Mutations in a minibinder designed against an HNH endonuclease

This site on an HNH endonuclease mixes aromatic rings, charged side chains and exposed loop backbone. A binder, here 94 residues long, must cover the nonpolar patches without stranding the polar groups between them. All structures and effects on binding are computational predictions, not measurements.

Target: MPIRPENRDRYPDNWPDISQHIRFDRAAGRCECVGECGRGTHPGRCPNFHDGEAYGTGSKVVLTTAHLNHQPEDCHPENLRAMCQGCHNAYDAAHRRQTRAETRRRAAENAGQLELPAA

Starting binder: MSKEELEKAAEKVMKLDLEEALELFKSVIEKMVKELEEYGLDQEARNFEAAAKIHYRINKSRLKKGELTKEQIVNQMEQYFDIYKEIIENAKKQ

A model of the two together, with the target as the first chain:
């Protein structure tokens, strides 16, 4: 997963080494999501392997390293999870939705407007 | 592959030089891949092999840098064995 430009300086210089360690040394190339993603596609640990075929879709799996608390600066191993793109995207999407809703609520309060409808 | 076979392979890793130990790792993985195929678990075997090949390449790089240990190889064999067992057990429940 490419690092978003606004977050690039929040990652340590050795992030590629940290990510490789998490994805391969700890995770053995297998997604470590045990339901944090909220997708409901796996009853226990996600079965997807890096460079393999995703179960269900057949798409190529790319493991990434997710920060559970969404803070790139916090690279303690307990805060890191090897996640396939599907699990990682879903895990981050819930956080982004909460952040955007808070931003819209703050803007509506400042402007005297009600919260905008969902798309 | 049985747990006993894995334990014997781990003992052998500890007696081999690092390059030989890494090649034994590769052969243990290949045996598990073959057995998954024999169970008819072809997608699982391909996925298992893909991840293990990347791990092997990482270990070859570590060997060149003097950063690979036999304990790492044994731990990795045990990780892949546990995954292999899980794949087979899940297939029996299907």
């Amino acid at each position: 997963m490419p690092i978003r430009p606004e977050n690039r300086d929040r990652y340590p210089d050795n992030w590629p080494d940290i990510s490789q360690h998490i994805r391969f040394d700890r995770a053995a190339g297998r997604c470590e999501c045990v339901g944090e993603c909220g997708r409901g596609t796996h009853p226990g640990r996600c079965p997807n392997f890096h460079d393999g075929e995703a179960y269900g879709t057949g798409s190529k799996v790319v493991l990434t390293t997710a920060h559970l608390n969404h803070q790139p600066e916090d690279c303690h191993p307990e805060n890191l999870r090897a996640m396939c793109q599907g699990c990682h995207n879903a895990y981050d999407a819930a956080h982004r939705r909460q952040t955007r809703a808070e931003t819209r609520r703050r803007a509506a309060e400042n402007a005297g407007q009600l919260e905008l409808p969902a798309a | 592959m049985s747990k006993e076979e894995l334990e014997k392979a781990a003992e052998k890793v500890m007696k081999l030089d690092l390059e030989e130990a890494l090649e034994l790792f590769k052969s243990v993985i290949e045996k598990m891949v073959k057995e998954l195929e024999e169970y008819g678990l072809d997608q699982e075997a391909r996925n298992f092999e893909a991840a293990a090949k990347i791990h092997y390449r990482i270990n070859k790089s570590r060997l060149k840098k003097g950063e690979l240990t036999k304990e790492q190889i044994v731990n990795q064999m045990e990780q892949y064995f546990d995954i292999y067992k899980e794949i087979i057990e899940n297939a029996k429940k299907q």

Each mutant is made from, and compared with, the best design so far, initially the starting binder.

The first mutant changes I to V at position 58, where the binder's third helix rests against target Q20 and F24. With this mutation, the binder is predicted to grip the target far worse. No reliable bound arrangement emerges, suggesting that the methyl group removed helps fill this spot.

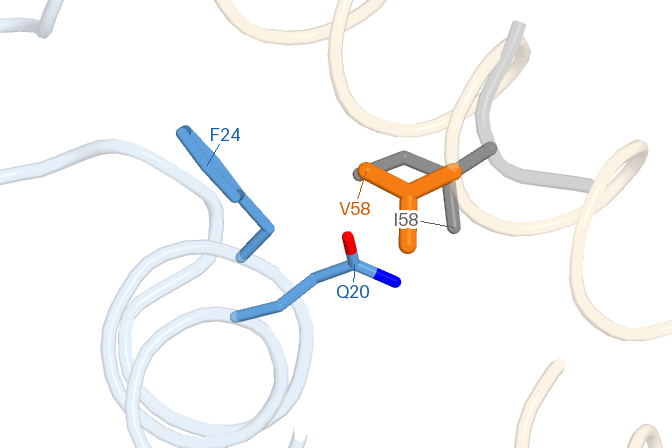
I to V at position 58 beside target Q20 and F24, with the old side chain gray, the new one orange and target residues blue. The close-ups each come from a single predicted structure, whose polar contacts are dashed; the text counts only contacts that most of the models share.

The next mutant combines N to A at position 47 with I to T at position 58. Binder N47, also in helix 3, touches target F49 and G52 and hydrogen-bonds to Y55 and the E53 backbone. The mutant is a much weaker predicted binder, and its placement is uncertain. Losing the amide or putting a hydroxyl beside target F24 could each be responsible.

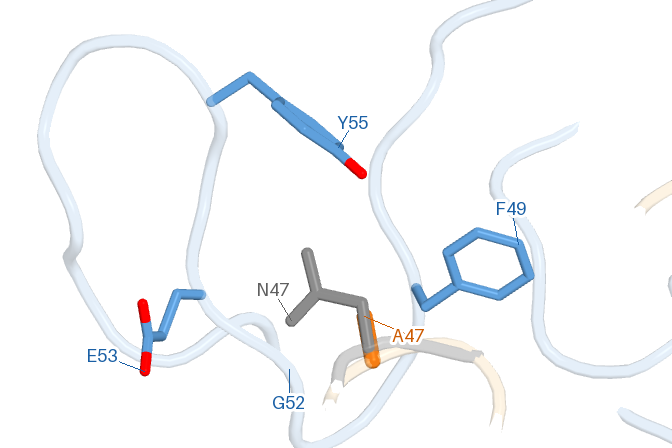
N to A at position 47, overlaid on the earlier design's pose, with target F49, G52, E53 and Y55.

I to A at position 29, a helix 2 site without steady target contact, is paired with I to V at position 58. Following these mutations, the binder is expected to bind less tightly. The valine reaches target Q20 but not F24, although binder H55 gains a hydrogen bond to the F24 backbone. The contacts do not explain why the penalty is milder than for valine alone.

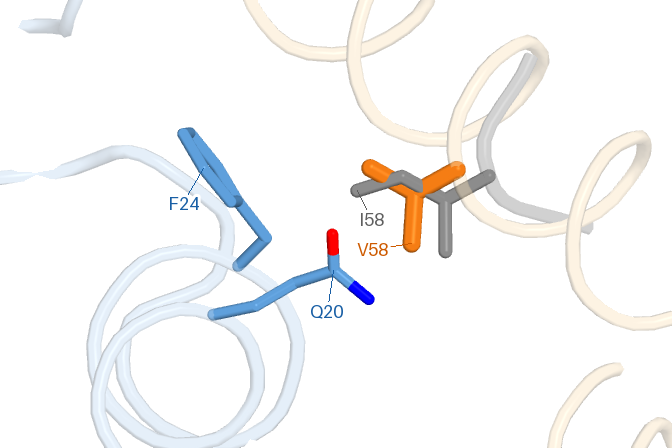
I to V at position 58, with target Q20 and F24.

I to D at position 58 changes the same contact with target Q20 and F24. The binder bearing it greatly underperforms the best design so far in the prediction, with no dependable pose. A carboxylate is probably costly to bury against an aromatic ring.

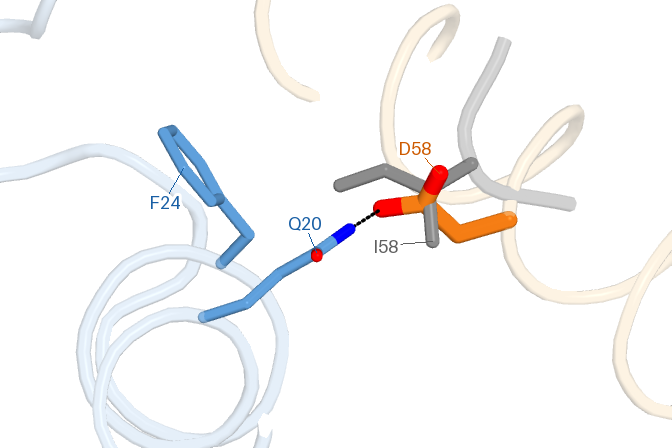
I to D at position 58, with target Q20 and F24.

E to M at position 44 replaces a helix 3 glutamate lying against target Y55. Swapped in, it impairs predicted binding. The methionine only grazes target F49, and binder N47 loses its hydrogen bond to Y55, so the extra hydrophobicity apparently buys little.

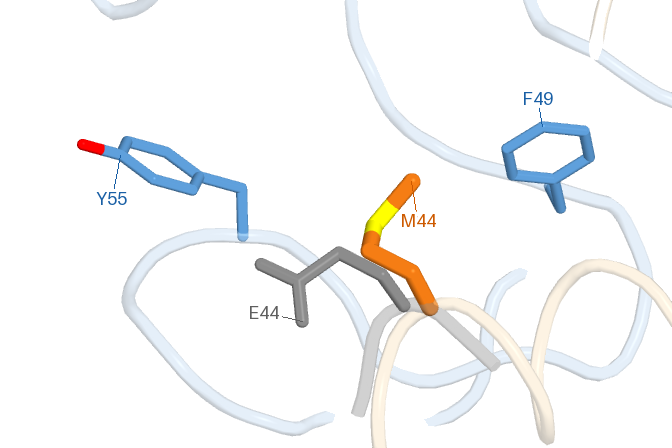
E to M at position 44, with target F49 and Y55.

Q to N at position 43 comes with I to F at position 83. Binder Q43 touches target Y55 and hydrogen-bonds to the E53 backbone, while binder I83, in helix 4, meets F49. In silico, the pair should lower affinity. No trustworthy pose shows whether the shorter amide or the bulkier ring is the cause.

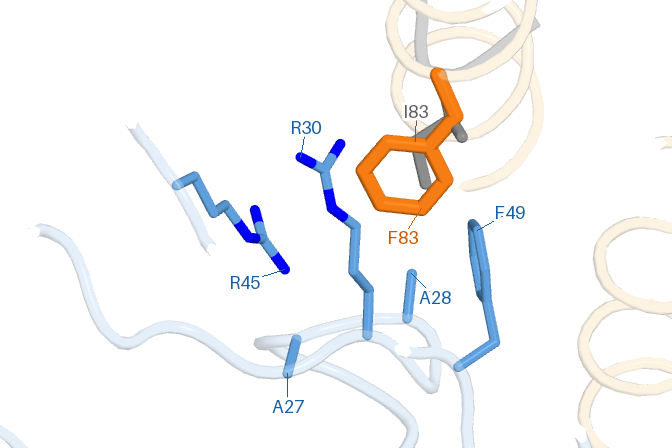
I to F at position 83, with target A27, A28, R30, R45 and F49.

R to I at position 46 replaces an arginine that forms a salt bridge with target E53. With it, the modelled binder grips the target worse. The isoleucine finds no steady partner, and binder N47 leaves target G52, suggesting that the charge pair helps hold this end of helix 3.

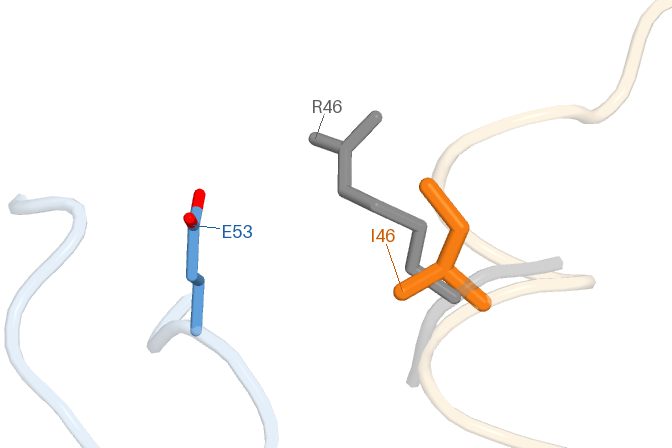
R to I at position 46, with target E53.

N to Q at position 47 and I to H at position 58 alter the hydrogen bonds to target E53 and Y55 and the contact with Q20 and F24. This variant is computed to be a far weaker binder, with no settled placement. Either the longer amide or the polar ring may fit poorly.

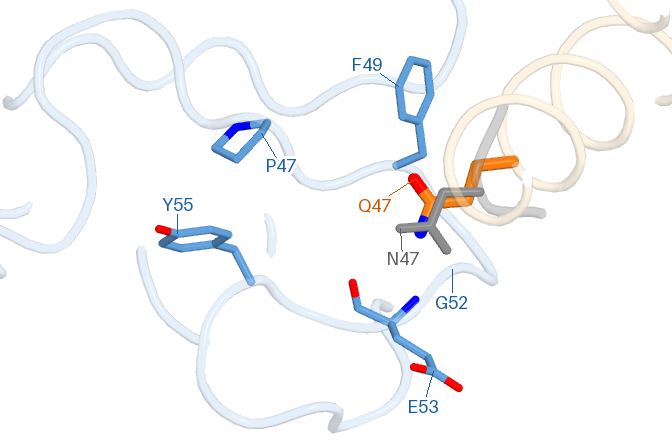
N to Q at position 47, with target P47, F49, G52, E53 and Y55.

N to Q at position 47 is next paired with I to G at position 54, where isoleucine contacts target F24, H50 and D51. The resulting binder is expected to bind much less tightly, and its pose is unresolved. Glycine removes a side chain and may loosen the helix, but its effect cannot be separated from the glutamine's.

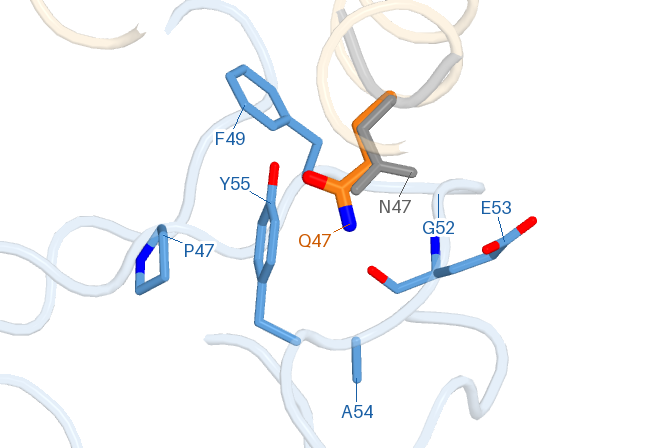
N to Q at position 47, overlaid on the earlier design's pose, with target F49, G52, E53 and Y55.

Q to F at position 43 replaces the glutamine contacting target E53 and Y55, and N to Y at position 59 replaces a helix 3 residue with no steady contact. The binder bearing both outperforms the starting design in the prediction, and both are kept. Binder F43 lies against target E53 and Y55, while binder Y59 brushes D25. Binder H55 now touches F24, and binder R62 and Q76 gain hydrogen bonds to Q20 and the D25 backbone, respectively. Wider coverage plausibly outweighs the hydrogen bonds lost at positions 43 and 47, though neither mutation is tested alone.

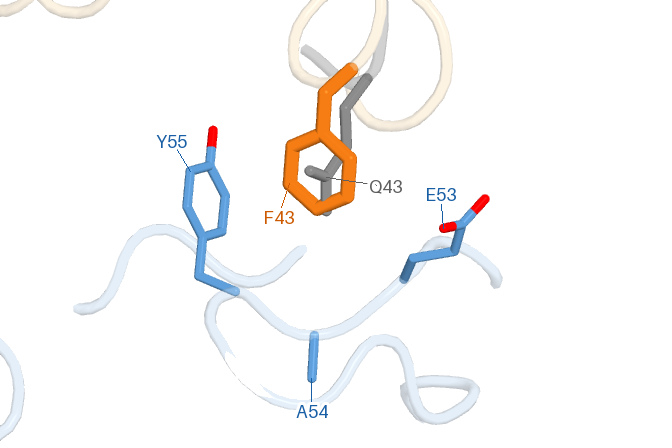
Q to F at position 43, with target E53, A54 and Y55.

Q to K at position 79 changes a helix 4 residue that hydrogen-bonds to the target R26 backbone. Swapped into the best design so far, it boosts predicted binding and is carried forward. The lysine lies along target D25 and R26, and binder I87 reaches F49, although binder Y80 loses its hydrogen bond to the A28 backbone. Positive charge near D25 may help, but no salt bridge appears.

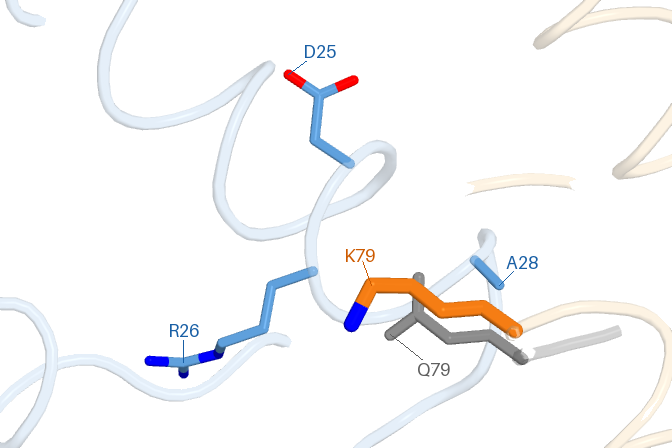
Q to K at position 79, with target D25, R26 and A28.

Q to V at position 76 is combined with I to F at position 87, both in helix 4. The glutamine hydrogen-bonds to the backbone of target F24 and D25, and the isoleucine touches F49. In silico, the pair should raise affinity, and both are retained. Binder V76 keeps contact with D25, binder F87 spans R30 and F49, binder Y59 settles against D25, and binder Y80 regains its hydrogen bond. The larger ring may suit the arginine and aromatic surface, but the credit cannot be divided.

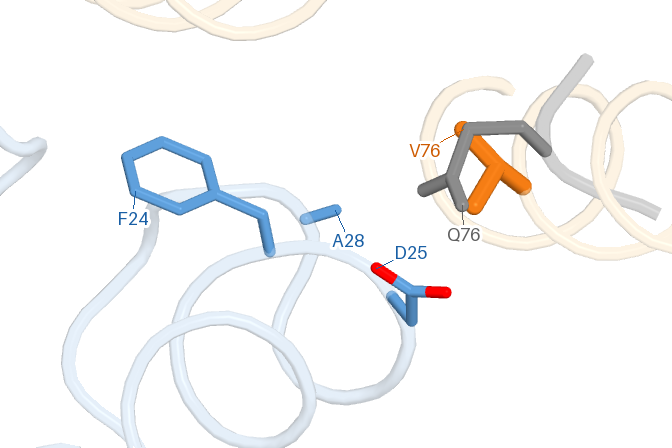
Q to V at position 76, with target F24, D25 and A28.

A to L at position 51, facing target G29 and F49, accompanies I to L at position 58, facing Q20 and F24. With these mutations, the binder is predicted to grip far worse. Both leucines keep the same partners, but binder N47, Y59 and Y80 each lose a contact while H55 and K79 gain some. Added bulk or altered branching may shift the helices.

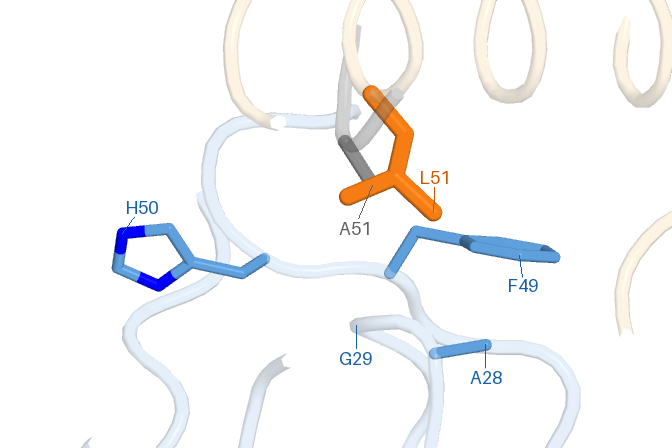
A to L at position 51, with target A28, G29, F49 and H50.

R to Q at position 62 and E to Y at position 86 replace the salt-bridge partners of target D25 and R30, respectively; the arginine also hydrogen-bonds to Q20. The variant is a much weaker predicted binder. Binder Q62 only skims Q20, and binder Y86 has no steady contact. A new hydrogen bond from binder Q72 to D25 apparently cannot replace two charge pairs.

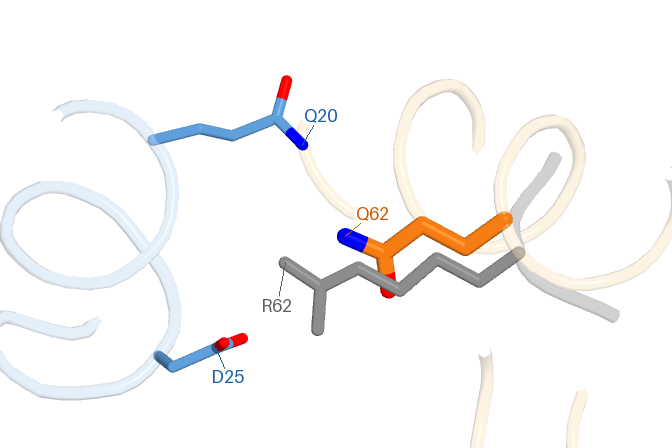
R to Q at position 62, with target Q20 and D25.

A to Y at position 51, beside target G29 and F49, is paired with R to K at position 62, which contacts Q20 and D25. Following this change, the binder is expected to bind far less tightly, and no credible pose is found. Since lysine preserves the charge, crowding by tyrosine is a plausible cause, though arginine's geometry may also matter.

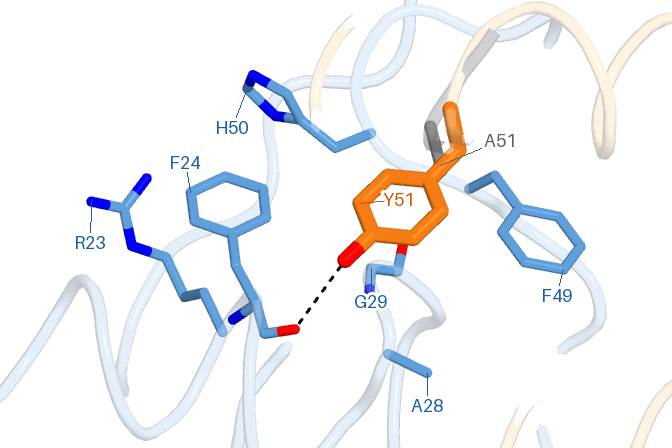
A to Y at position 51, with target F24, A28, G29, F49 and H50.

Y to M at position 59, against target D25, comes with I to Y at position 83, against R30 and F49. The binder bearing them is computed to underperform the best design so far by a wide margin. Binder Y83 adds hydrogen bonds to target R45 and the A27 backbone, but binder M59 loses D25 and binder A51 leaves G29. The extra contacts may come at the expense of overall fit.

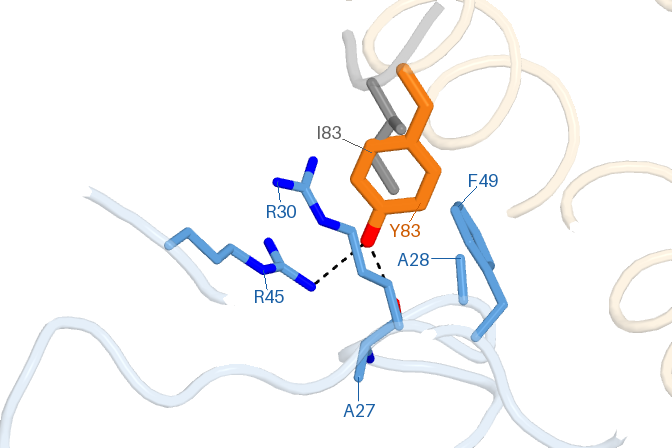
I to Y at position 83, with target A27, A28, R30, R45 and F49.

I to A at position 54 and F to I at position 87 shrink residues touching target F24, H50 and D51, and R30 and F49, respectively. Swapped in, they leave predicted binding about the same and are not adopted. Binder A54 keeps only F24, and binder I87 hardly reaches F49. A backbone hydrogen bond between binder A51 and target H50, and a salt bridge from binder R57 to target D51, may compensate.

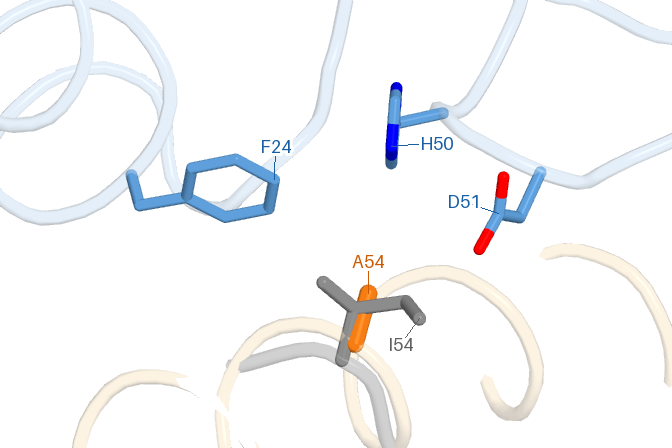
I to A at position 54, with target F24, H50 and D51.

The best design overall carries Q to F at position 43, N to Y at 59, Q to V at 76, Q to K at 79 and I to F at 87. It is predicted to bind far better than the starting binder, with a confidently modelled interface.

Final binder: MSKEELEKAAEKVMKLDLEEALELFKSVIEKMVKELEEYGLDFEARNFEAAAKIHYRIYKSRLKKGELTKEQIVNVMEKYFDIYKEFIENAKKQ

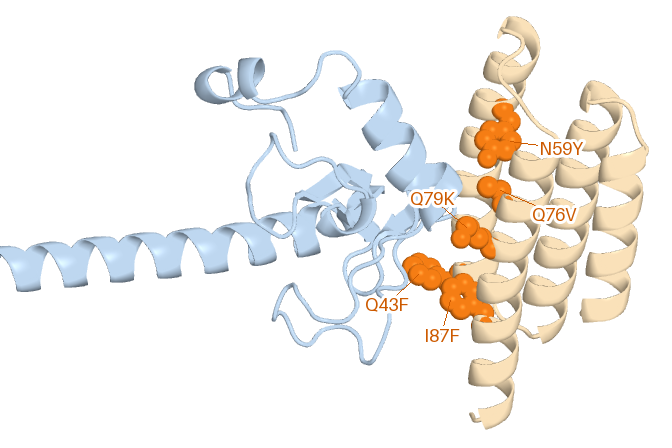
The final complex, with the target pale blue, the binder pale orange and side chains that differ from the start as orange spheres.

The predictions favor a binder whose third and fourth helices cover target F24, F49 and Y55 while pairing with the surrounding charges. Binder I58 suits target Q20 and F24, and shorter or charged replacements are disfavored. Binder R46, R62 and E86 supply salt bridges to target E53, D25 and R30, and lysine is preferred to glutamine at position 79.

Evidence from paired mutations is less direct. It favors a small residue at binder position 51, asparagine at 47 to hydrogen-bond with the target E53 backbone, isoleucine at 83, and aromatic rings at 43 and 59. Valine at 76 with phenylalanine at 87 is favored, although 54 and 87 tolerate shrinking together. The changes to avoid are methionine at 44, bulk at 51, rings at 83, removal of the salt bridges and departures from isoleucine at 58.